# Tuning a nanobody against a bacterial acylphosphatase

A phenylalanine at the very end of the target chain gave this site its most distinctive feature, an aromatic ring resting against the nanobody's framework. The target was a bacterial acylphosphatase. All structures and outcomes here were computed by a prediction model, not measured, and real binding may differ.

Target sequence: MSPDKVAAHIIISGVVQGVGFRYFVYRKAGEYNLKGYVRNLYNEDVEIEVEGDKGMILDFIKDLKIGPRSAHVTGVNIEWKEFENSYPDFQIKF

Starting nanobody: EVQLVESGGGLVQPGGSLRLSCAASGFIGIILEMSWVRQAPGKGLEWVATITIINGRTDYVDSVKGRFTISRDNAKKSLYLQMNSLRAEDTAVYYCAAFVSDLTPGRIRFDYRGQGTLVTVSS

The predicted pose of the binder on its target:
């Protein structure tokens, strides 16, 4: 059974900056073997791009909705995209 | 004016130690996170370590975990990186970075980065 590879552009809203969210995302992406990036946006949101197995991305999104203990996620916006093998690893962007 | 000034870099043999310091001043706003990032010759920026100010949590890239320790003196707004068991691949310019929320109603947030301090690990 071949894995379905996809990509997603995800915007996380809530109390999600300055609470360890980016490092939580970094660890979760590693757990699900996902590539991409996470960064803080100037408007207090967190931006994530991921690519990899669709089932793993769906599980990743479930964890994002929970977040780390100090965070309060109030919104998750997902734009699904074609897999283009754009990322060699998962990075935190500054 | 916002300033981040790194110090403590230098030449060290493999297996050696260095302690980097970063003095932060001139911030108008709230520092939310402080980080070390590095740039090896011919490479892009690599995140090394972060301390989250609200809860003091530290996080490290896997390649330095167990060898590097990030810490902060809250009273002085100083950031430190204790680097032990240094390896040739740790050679880089090390930058201090701060993620800051301003005091405006929009709460605009920025990453600020210093000028860097060179660490060379070589026999």
């Amino acid at each position: 059974m071949s894995p379905d590879k996809v990509a997603a552009h995800i915007i996380i809203s809530g109390v999600v900056q300055g609470v360890g969210f980016r490092y939580f995302v970094y660890r979760k992406a590693g757990e699900y073997n996902l590539k991409g990036y996470v960064r803080n946006l100037y408007n207090e949101d967190v931006e994530i791009e991921v690519e990899g197995d669709k089932g793993m991305i769906l599980d990743f999104i479930k964890d994002l909705k929970i977040g780390p203990r100090s965070a309060h996620v109030t919104g998750v916006n997902i734009e699904w995209k074609e897999f283009e093998n754009s990322y060699p690893d998962f990075q935190i962007k500054f | 004016e916002v300033q981040l000034v790194e110090s403590g870099g230098g030449l060290v043999q493999p297996g050696g130690s260095l302690r980097l310091s970063c003095a932060a001043s001139g911030f108008i706003g709230i520092i939310l996170e402080m980080s070390w990032v590095r740039q090896a010759p011919g490479k892009g920026l690599e995140w090394v370590a972060t301390i989250t100010i609200i809860n003091g949590r530290t996080d490290y890239v896997d390649s330095v975990k167990g060898r590097f320790t990030i810490s902060r003196d809250n009273a002085k707004k100083s950031l430190y990186l204790q680097m032990n068991s240094l390896r040739a691949e740790d050679t880089a310019v090390y930058y201090c970075a701060a993620f800051v929320s301003d005091l405006t109603p929009g709460r605009i947030r920025f990453d600020y980065r210093g000028q860097g301090t060179l660490v060379t690990v070589s026999s």

Numbering runs sequentially along each chain, not by an antibody scheme. The site took in the target's Q17–G20 loop, a helix bearing R22, Y23, Y26 and R27, strand residues including N40 and E44, a loop with R69 and S70, and that terminal F94. At the start, the binder's framework W47 lay against target Y23, Y26 and I92, and its CDR2 D59 paired with target R27.

Each step mutated the working design, meaning the best nanobody so far, and only improvements were carried forward.

## Step 1: E33M/R107F

This pair removed two binder charges. E33 in CDR1 had formed a salt bridge with target R22, touched G18 and Y23, and hydrogen-bonded to that tyrosine; R107 in CDR3 had paired with target E44. It seemed that E33M/R107F left predicted affinity far lower. The model found no reliable placement for the variant. Losing both salt bridges was a plausible cause, though neither mutation could be blamed alone.

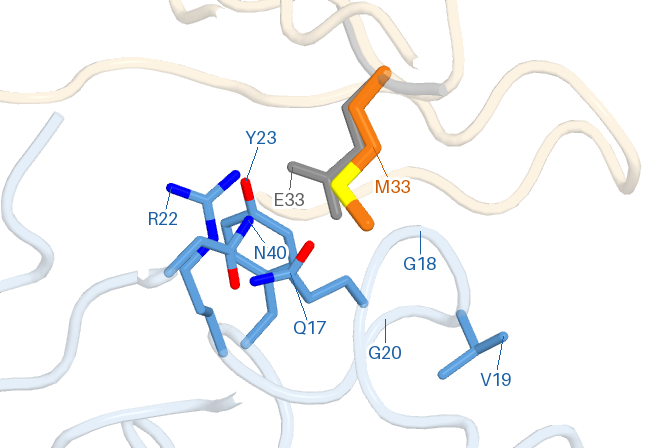
E33M laid onto the earlier pose, with the old side chain gray, the new one orange and target residues, including R22 and Y23, blue. Here and below, any dashes link polar atoms that lie close in one sampled model; the description keeps to bonds found in a majority of the models.

## Step 2: F99Y

F99Y added a hydroxyl to a CDR3 ring that rested against target Q17 and N40. It had essentially no effect on predicted binding. The tyrosine kept both contacts and hydrogen-bonded to both residues, while binder L32 met target G18. The new bonds may only have repaid the cost of taking polar groups out of water, and F99 stayed.

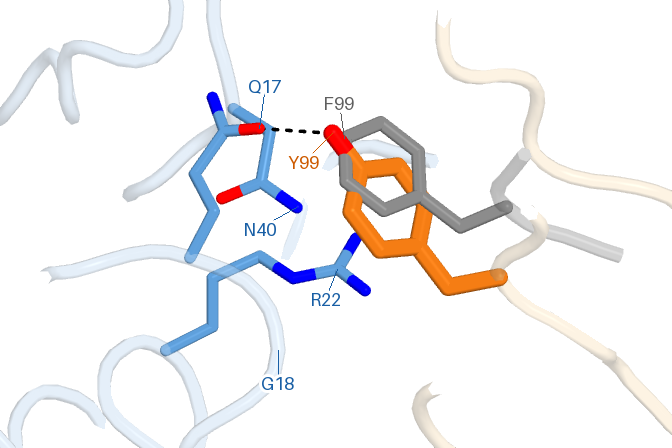
F99Y beside target Q17, G18, R22 and N40.

## Step 3: E33D/F99L

E33D/F99L shortened the acid facing target G18, R22 and Y23, and replaced the ring lying on target Q17 and N40. Engineered into the working design, the pair preserved modelled binding but was not kept. Aspartate retained only the salt bridge to target R22, and leucine only the contact with Q17. Elsewhere, target Y42 gained a contact with binder I108 and a backbone-to-backbone hydrogen bond with binder R109. These gains, with the conserved charge, may have offset the lost packing.

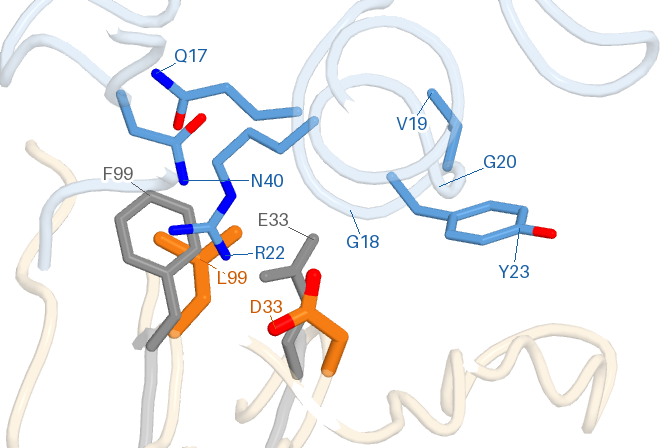
E33D/F99L with target Q17, R22, Y23 and N40.

## Step 4: F99R/D111L

F99R/D111L put a cation in place of the ring against target Q17 and N40, and removed a CDR3 acid that touched target F94. As a result, computed affinity fell sharply. No dependable complex emerged. An arginine near target R22 might have been repelled, especially with a nearby acid gone, but the two effects could not be separated.

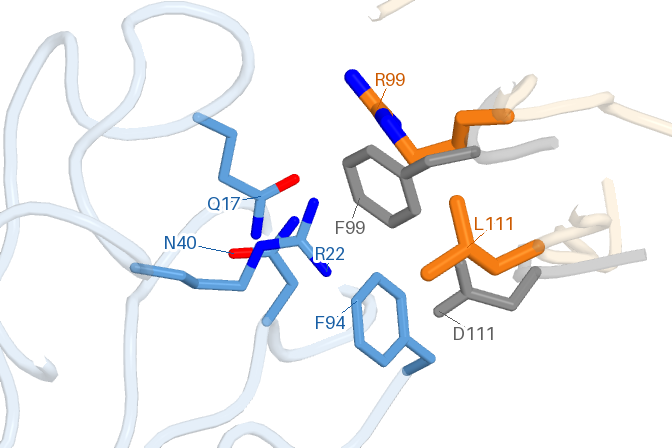
F99R/D111L with target Q17, R22, N40 and F94.

## Step 5: D111W

D111W exchanged the same aspartate on target F94 for a large aromatic. Set side by side, the variant and the working design were predicted to bind about equally. Tryptophan lay against target R22 and F94, and the backbone of binder R109 bonded to that of target Y42. The position evidently had room for bulk, but with no clear gain, D111 remained.

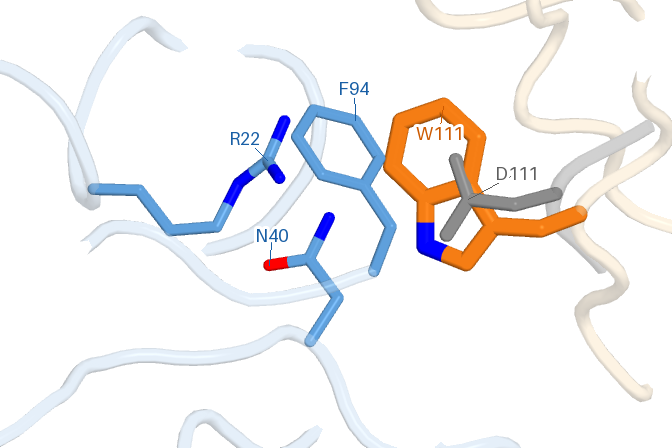
D111W near target R22, N40 and F94.

## Step 6: E33Y/R109Y

E33Y/R109Y replaced both the acid paired with target R22 and a CDR3 arginine that hydrogen-bonded to target Q17 and formed a salt bridge with E44. The two tyrosines appeared to leave predicted affinity much lower. The variant could not be placed with confidence. Either lost charge pair, or the bulk of the rings, could have been responsible.

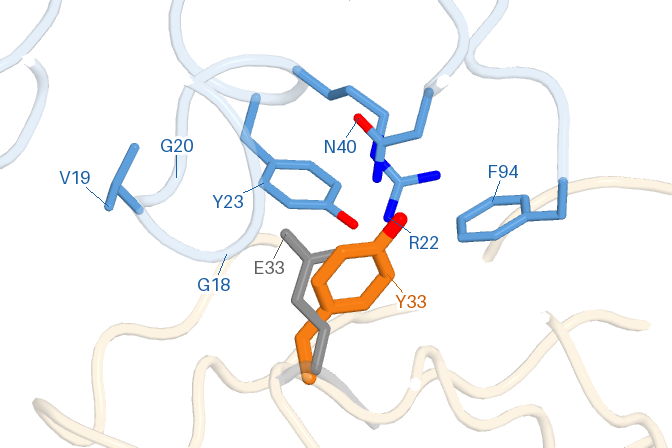
E33Y laid onto the earlier pose, near target G18, R22 and Y23.

## Step 7: E33N

E33N alone put a neutral amide where glutamate had met target G18, R22 and Y23. It greatly weakened predicted binding, and the model settled on no convincing pose. Aspartate, nearly the same shape as asparagine, had been tolerated in step 3, albeit alongside F99L. That comparison pointed to the negative charge facing target R22 as the feature that mattered.

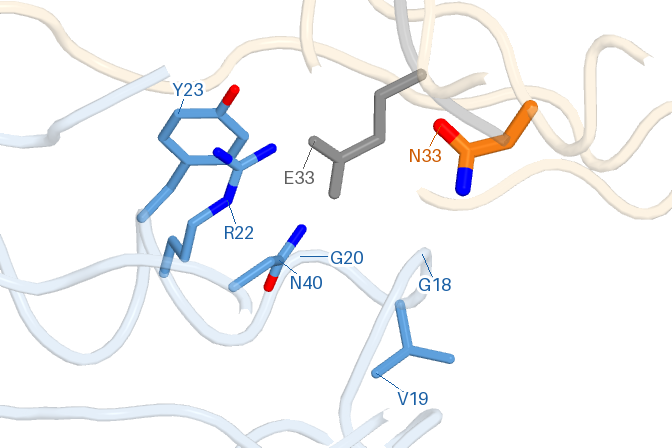
E33N beside the target's G18–G20 stretch, R22 and Y23.

## Step 8: F110N

F110N changed a CDR3 phenylalanine that had no lasting contact with the target. Built into the working design, it tightened modelled binding and was carried forward. The asparagine made no steady contact either, although binder D62 gained a salt bridge with target R27. Local contacts did not explain the improvement; an effect on CDR3 conformation was one possibility.

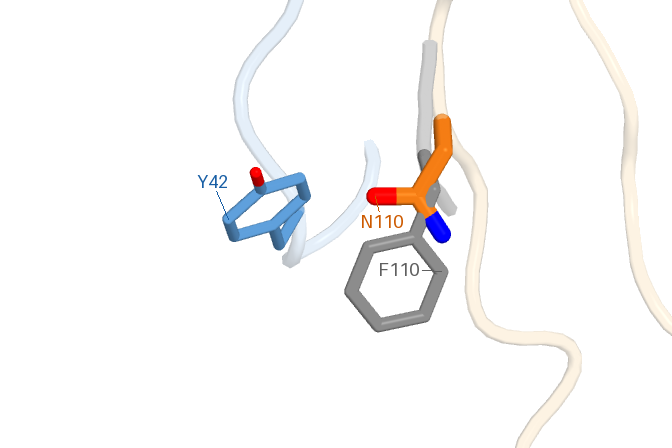
F110N with target Y42.

## Step 9: I28T/R109Y

I28T/R109Y altered a CDR1 isoleucine with no regular target partner and the arginine that engaged target Q17 and E44. With these mutations, expected affinity dropped steeply, and no trustworthy pose remained. Suspicion fell on R109Y, which removed direct contacts and had also featured in step 6, though neither step isolated it.

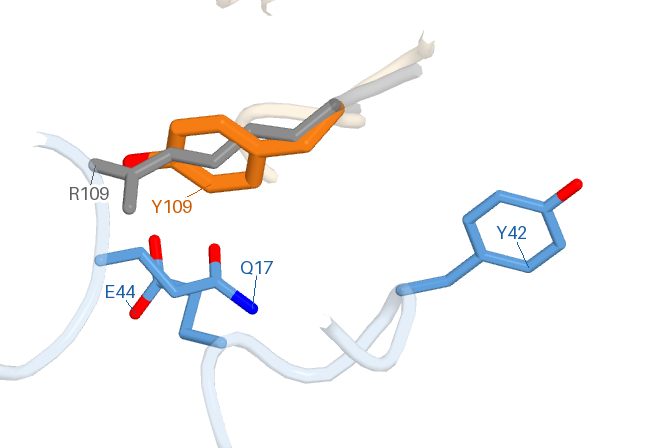
R109Y laid onto the earlier pose, near target Q17, Y42 and E44.

## Step 10: N55Q

N55Q lengthened a CDR2 amide that hydrogen-bonded to target S70. Against the working design, the variant was predicted to bind about the same. Glutamine touched the serine without the bond, and binder E33 lost its bond to the target G18 backbone. Meanwhile, binder D59 paired with target R27 and binder F99 reached target G18. Gains and losses probably cancelled, and N55 stayed.

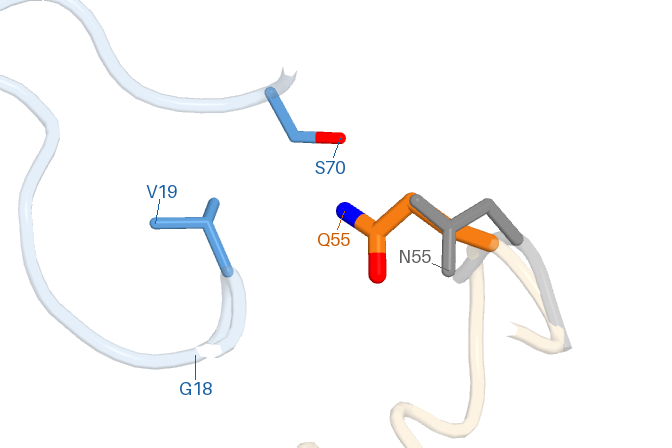
N55Q near target G18, V19 and S70.

## Step 11: R57E

R57E reversed the charge of a CDR2 residue that only grazed target P68 and R69. It seemed to leave predicted affinity higher, and it joined the working design. Glutamate lay along target R69 and hydrogen-bonded to S70, so an unfavorable meeting of two arginines had probably become a complementary one. Target R27 also switched partners from binder D62 to D59, and binder F99 touched target G18.

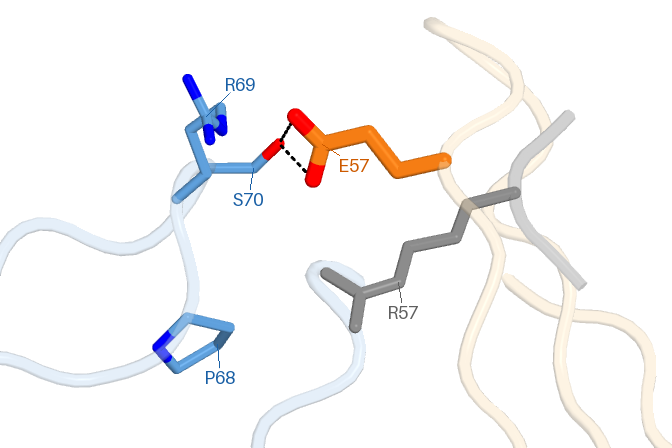
R57E beside target P68, R69 and S70.

## Step 12: T52H

T52H put an imidazole where a CDR2 threonine had rested on target V19. It severely weakened modelled binding. Histidine merely brushed target V19 and G20. Although binder D62 regained target R27, binder E33 lost its bond to the target G18 backbone, binder N55 its bond to target S70, and binder E57 its packing against target R69. The ring probably fitted poorly against the loop and disturbed its neighbors.

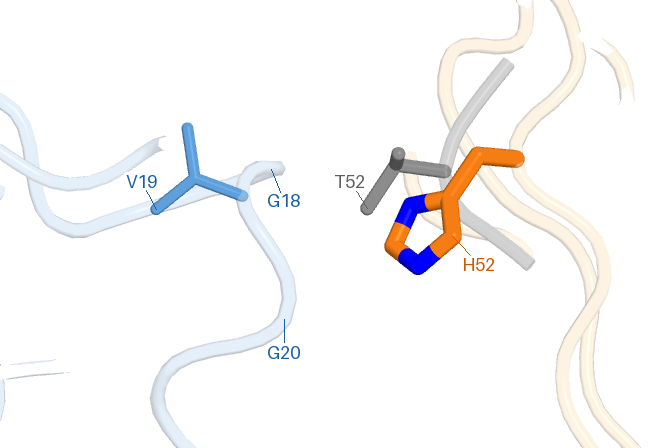
T52H with target G18, V19 and G20.

## Step 13: R109T

R109T shortened the arginine that now hydrogen-bonded to target Q17 and lay against E44. As a result, predicted affinity decreased. Threonine made only glancing contact with target Q17. It was presumably too short to reach both partners, and it offered no positive charge to the target's glutamate.

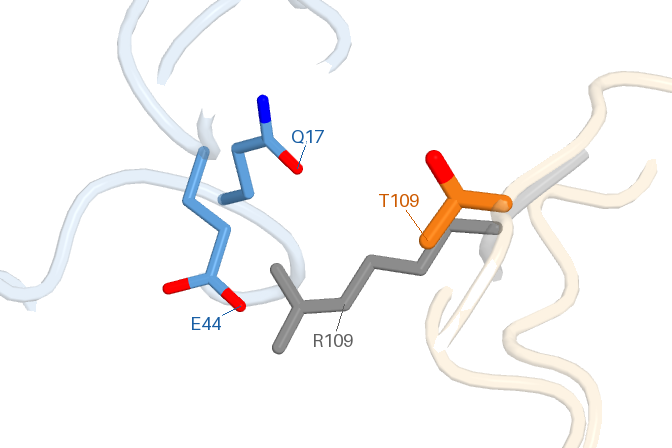
R109T near target Q17 and E44.

## Step 14: R109Q

R109Q replaced the same arginine, on target Q17 and E44, with a neutral side chain longer than threonine. Compared with the working design, this variant was computed to bind more weakly. Glutamine only skimmed both partners, and binder E57 lost its hydrogen bond to target S70. Hydrogen-bonding ability apparently could not substitute for arginine's reach and charge.

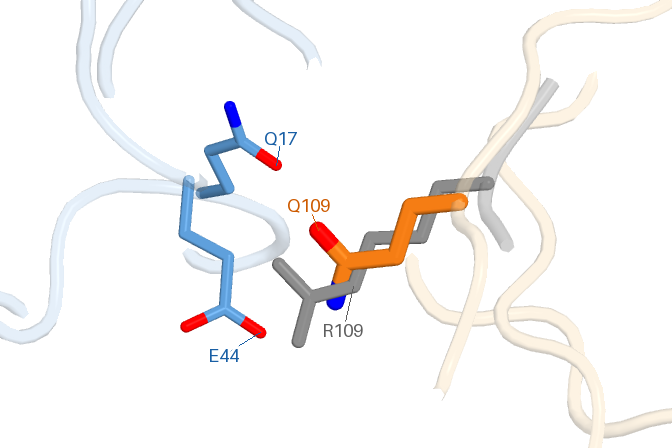
R109Q near target Q17 and E44.

## Step 15: E57V/D111K

E57V/D111K removed two binder acids. The first had engaged target R69 and S70; the second touched target F94 and by now formed a salt bridge with R22. The pair appeared to leave predicted affinity far lower. Valine had no stable contact, and lysine kept only target F94. Binder E33 lost its bonds to the target V19 and G20 backbone, and contacts around target Y23 and F94 rearranged. Repulsion between the lysine and target R22 may have compounded the loss in CDR2, but their shares were unknown.

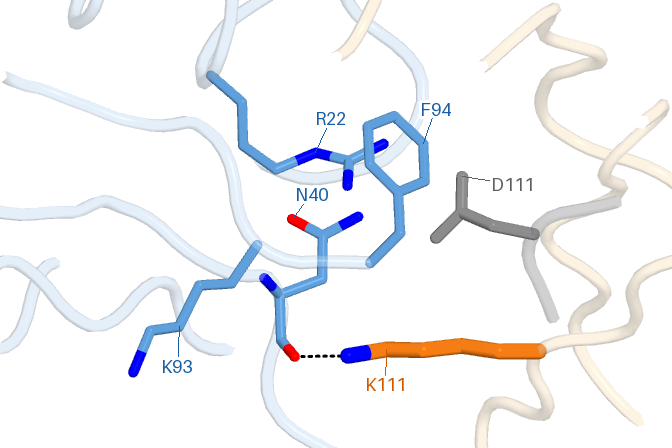
D111K with target R22, N40, K93 and F94.

## Step 16: T50N/T52I

T50N/T52I changed two CDR2 threonines that rested on target Y23 and V19, respectively. The pair improved predicted binding, and both mutations were kept. Each new residue retained its predecessor's partner. Binder S35, L45 and W47 gained packing against target Y23, F94 and R27, respectively, while binder E33 lost its bond to the target G18 backbone. Isoleucine, branched like threonine but more hydrophobic, plausibly suited the valine better, though neither mutation could claim the credit alone.

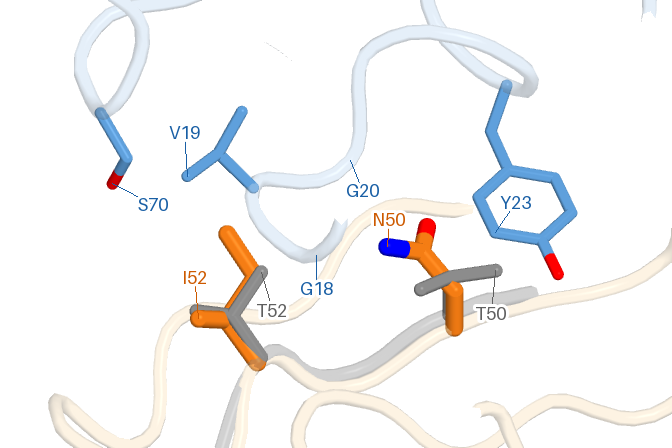
T50N/T52I beside target V19, G20 and Y23.

## Step 17: N50F

N50F replaced the new asparagine against target Y23 with an aromatic ring. Introduced into the working design, it loosened modelled binding. Yet phenylalanine touched both target G20 and Y23, and binder E33 recovered its bond to the target G18 backbone. The contacts did not account for the loss; the position may simply have suited a smaller, polar residue.

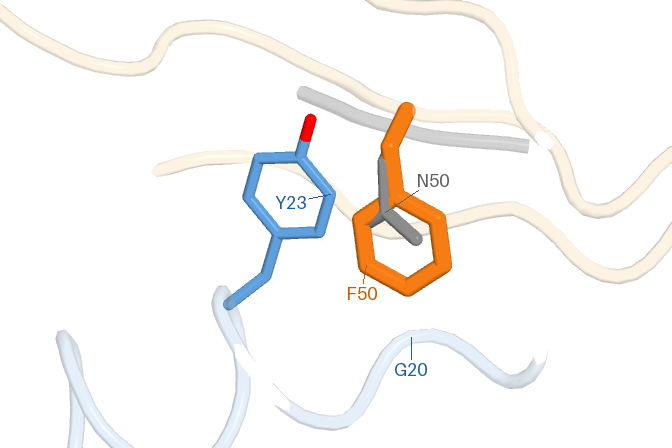
N50F with target G20 and Y23.

## Step 18: F99L

F99L, this time alone, removed a ring that spanned target Q17, G18 and N40. Expected affinity decreased as a result. Leucine reached only target Q17. Binder D62 lost its salt bridge to target R27, although binder R109 gained one with target E44 and binder E33 packed against target Y23. The ring's broader coverage probably mattered here, whereas in step 3 the different background or the accompanying E33D may have masked the cost.

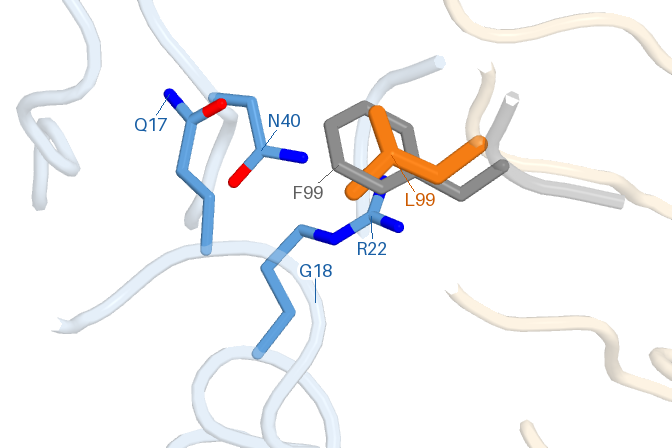
F99L beside target Q17, G18, R22 and N40.

## Step 19: R109T

R109T returned on the updated background, where arginine still bonded to target Q17 and lay against E44. Relative to the working design, the variant was predicted to bind more weakly. Threonine scarcely reached target Q17 and Y42, suggesting that the CDR2 changes had not relieved the need for a long, positive side chain.

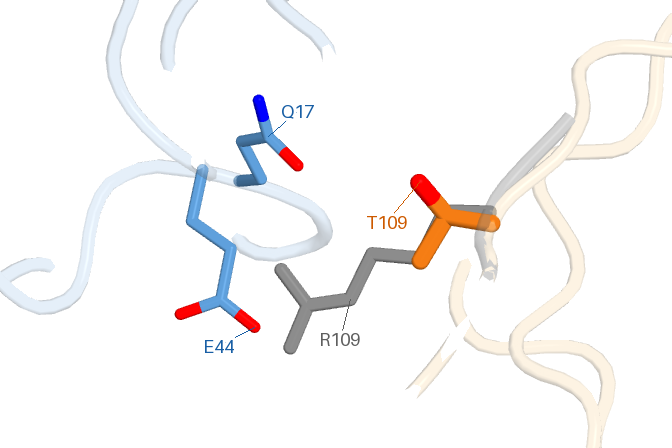
R109T with target Q17 and E44.

## What the target wanted

The best design carried T50N/T52I/R57E/F110N. It was predicted to bind far better than the starting nanobody, with moderate confidence in the modelled interface.

Final nanobody: EVQLVESGGGLVQPGGSLRLSCAASGFIGIILEMSWVRQAPGKGLEWVANIIIINGETDYVDSVKGRFTISRDNAKKSLYLQMNSLRAEDTAVYYCAAFVSDLTPGRIRNDYRGQGTLVTVSS

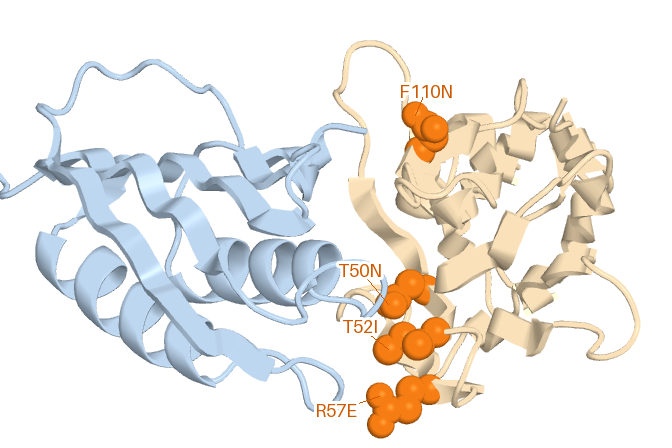
The whole final complex, with the target pale blue, the binder pale orange and side chains that differ from the start as orange spheres.

The predictions favored acids facing the target's arginines. Binder E33 and D111 met target R22, binder D59 and D62 met target R27, and binder E57 met target R69. Single mutations supported this best at positions 33 and 57; position 111 had also accepted tryptophan early on, and 59 and 62 were never varied. Across from target Q17 and E44 the preference reversed, and arginine outperformed every replacement tried at binder position 109.

For packing, the predictions favored an aromatic ring at binder position 99, a small polar residue at 50 against target Y23, and a branched one at 52 against target V19. Asparagine was preferred to phenylalanine at binder position 110, apparently for indirect reasons. The binder's unmutated framework supplied further hydrophobic surface, with V37 and L45 on target F94 and W47 across the target helix.

The changes to avoid, on these predictions, were neutralizing binder position 33, shortening 109, trimming the ring at 99, and putting rings at 50 or 52. Positive charge at binder 99 or 111, close to target R22, also looked unfavorable, although that evidence came only from paired mutations.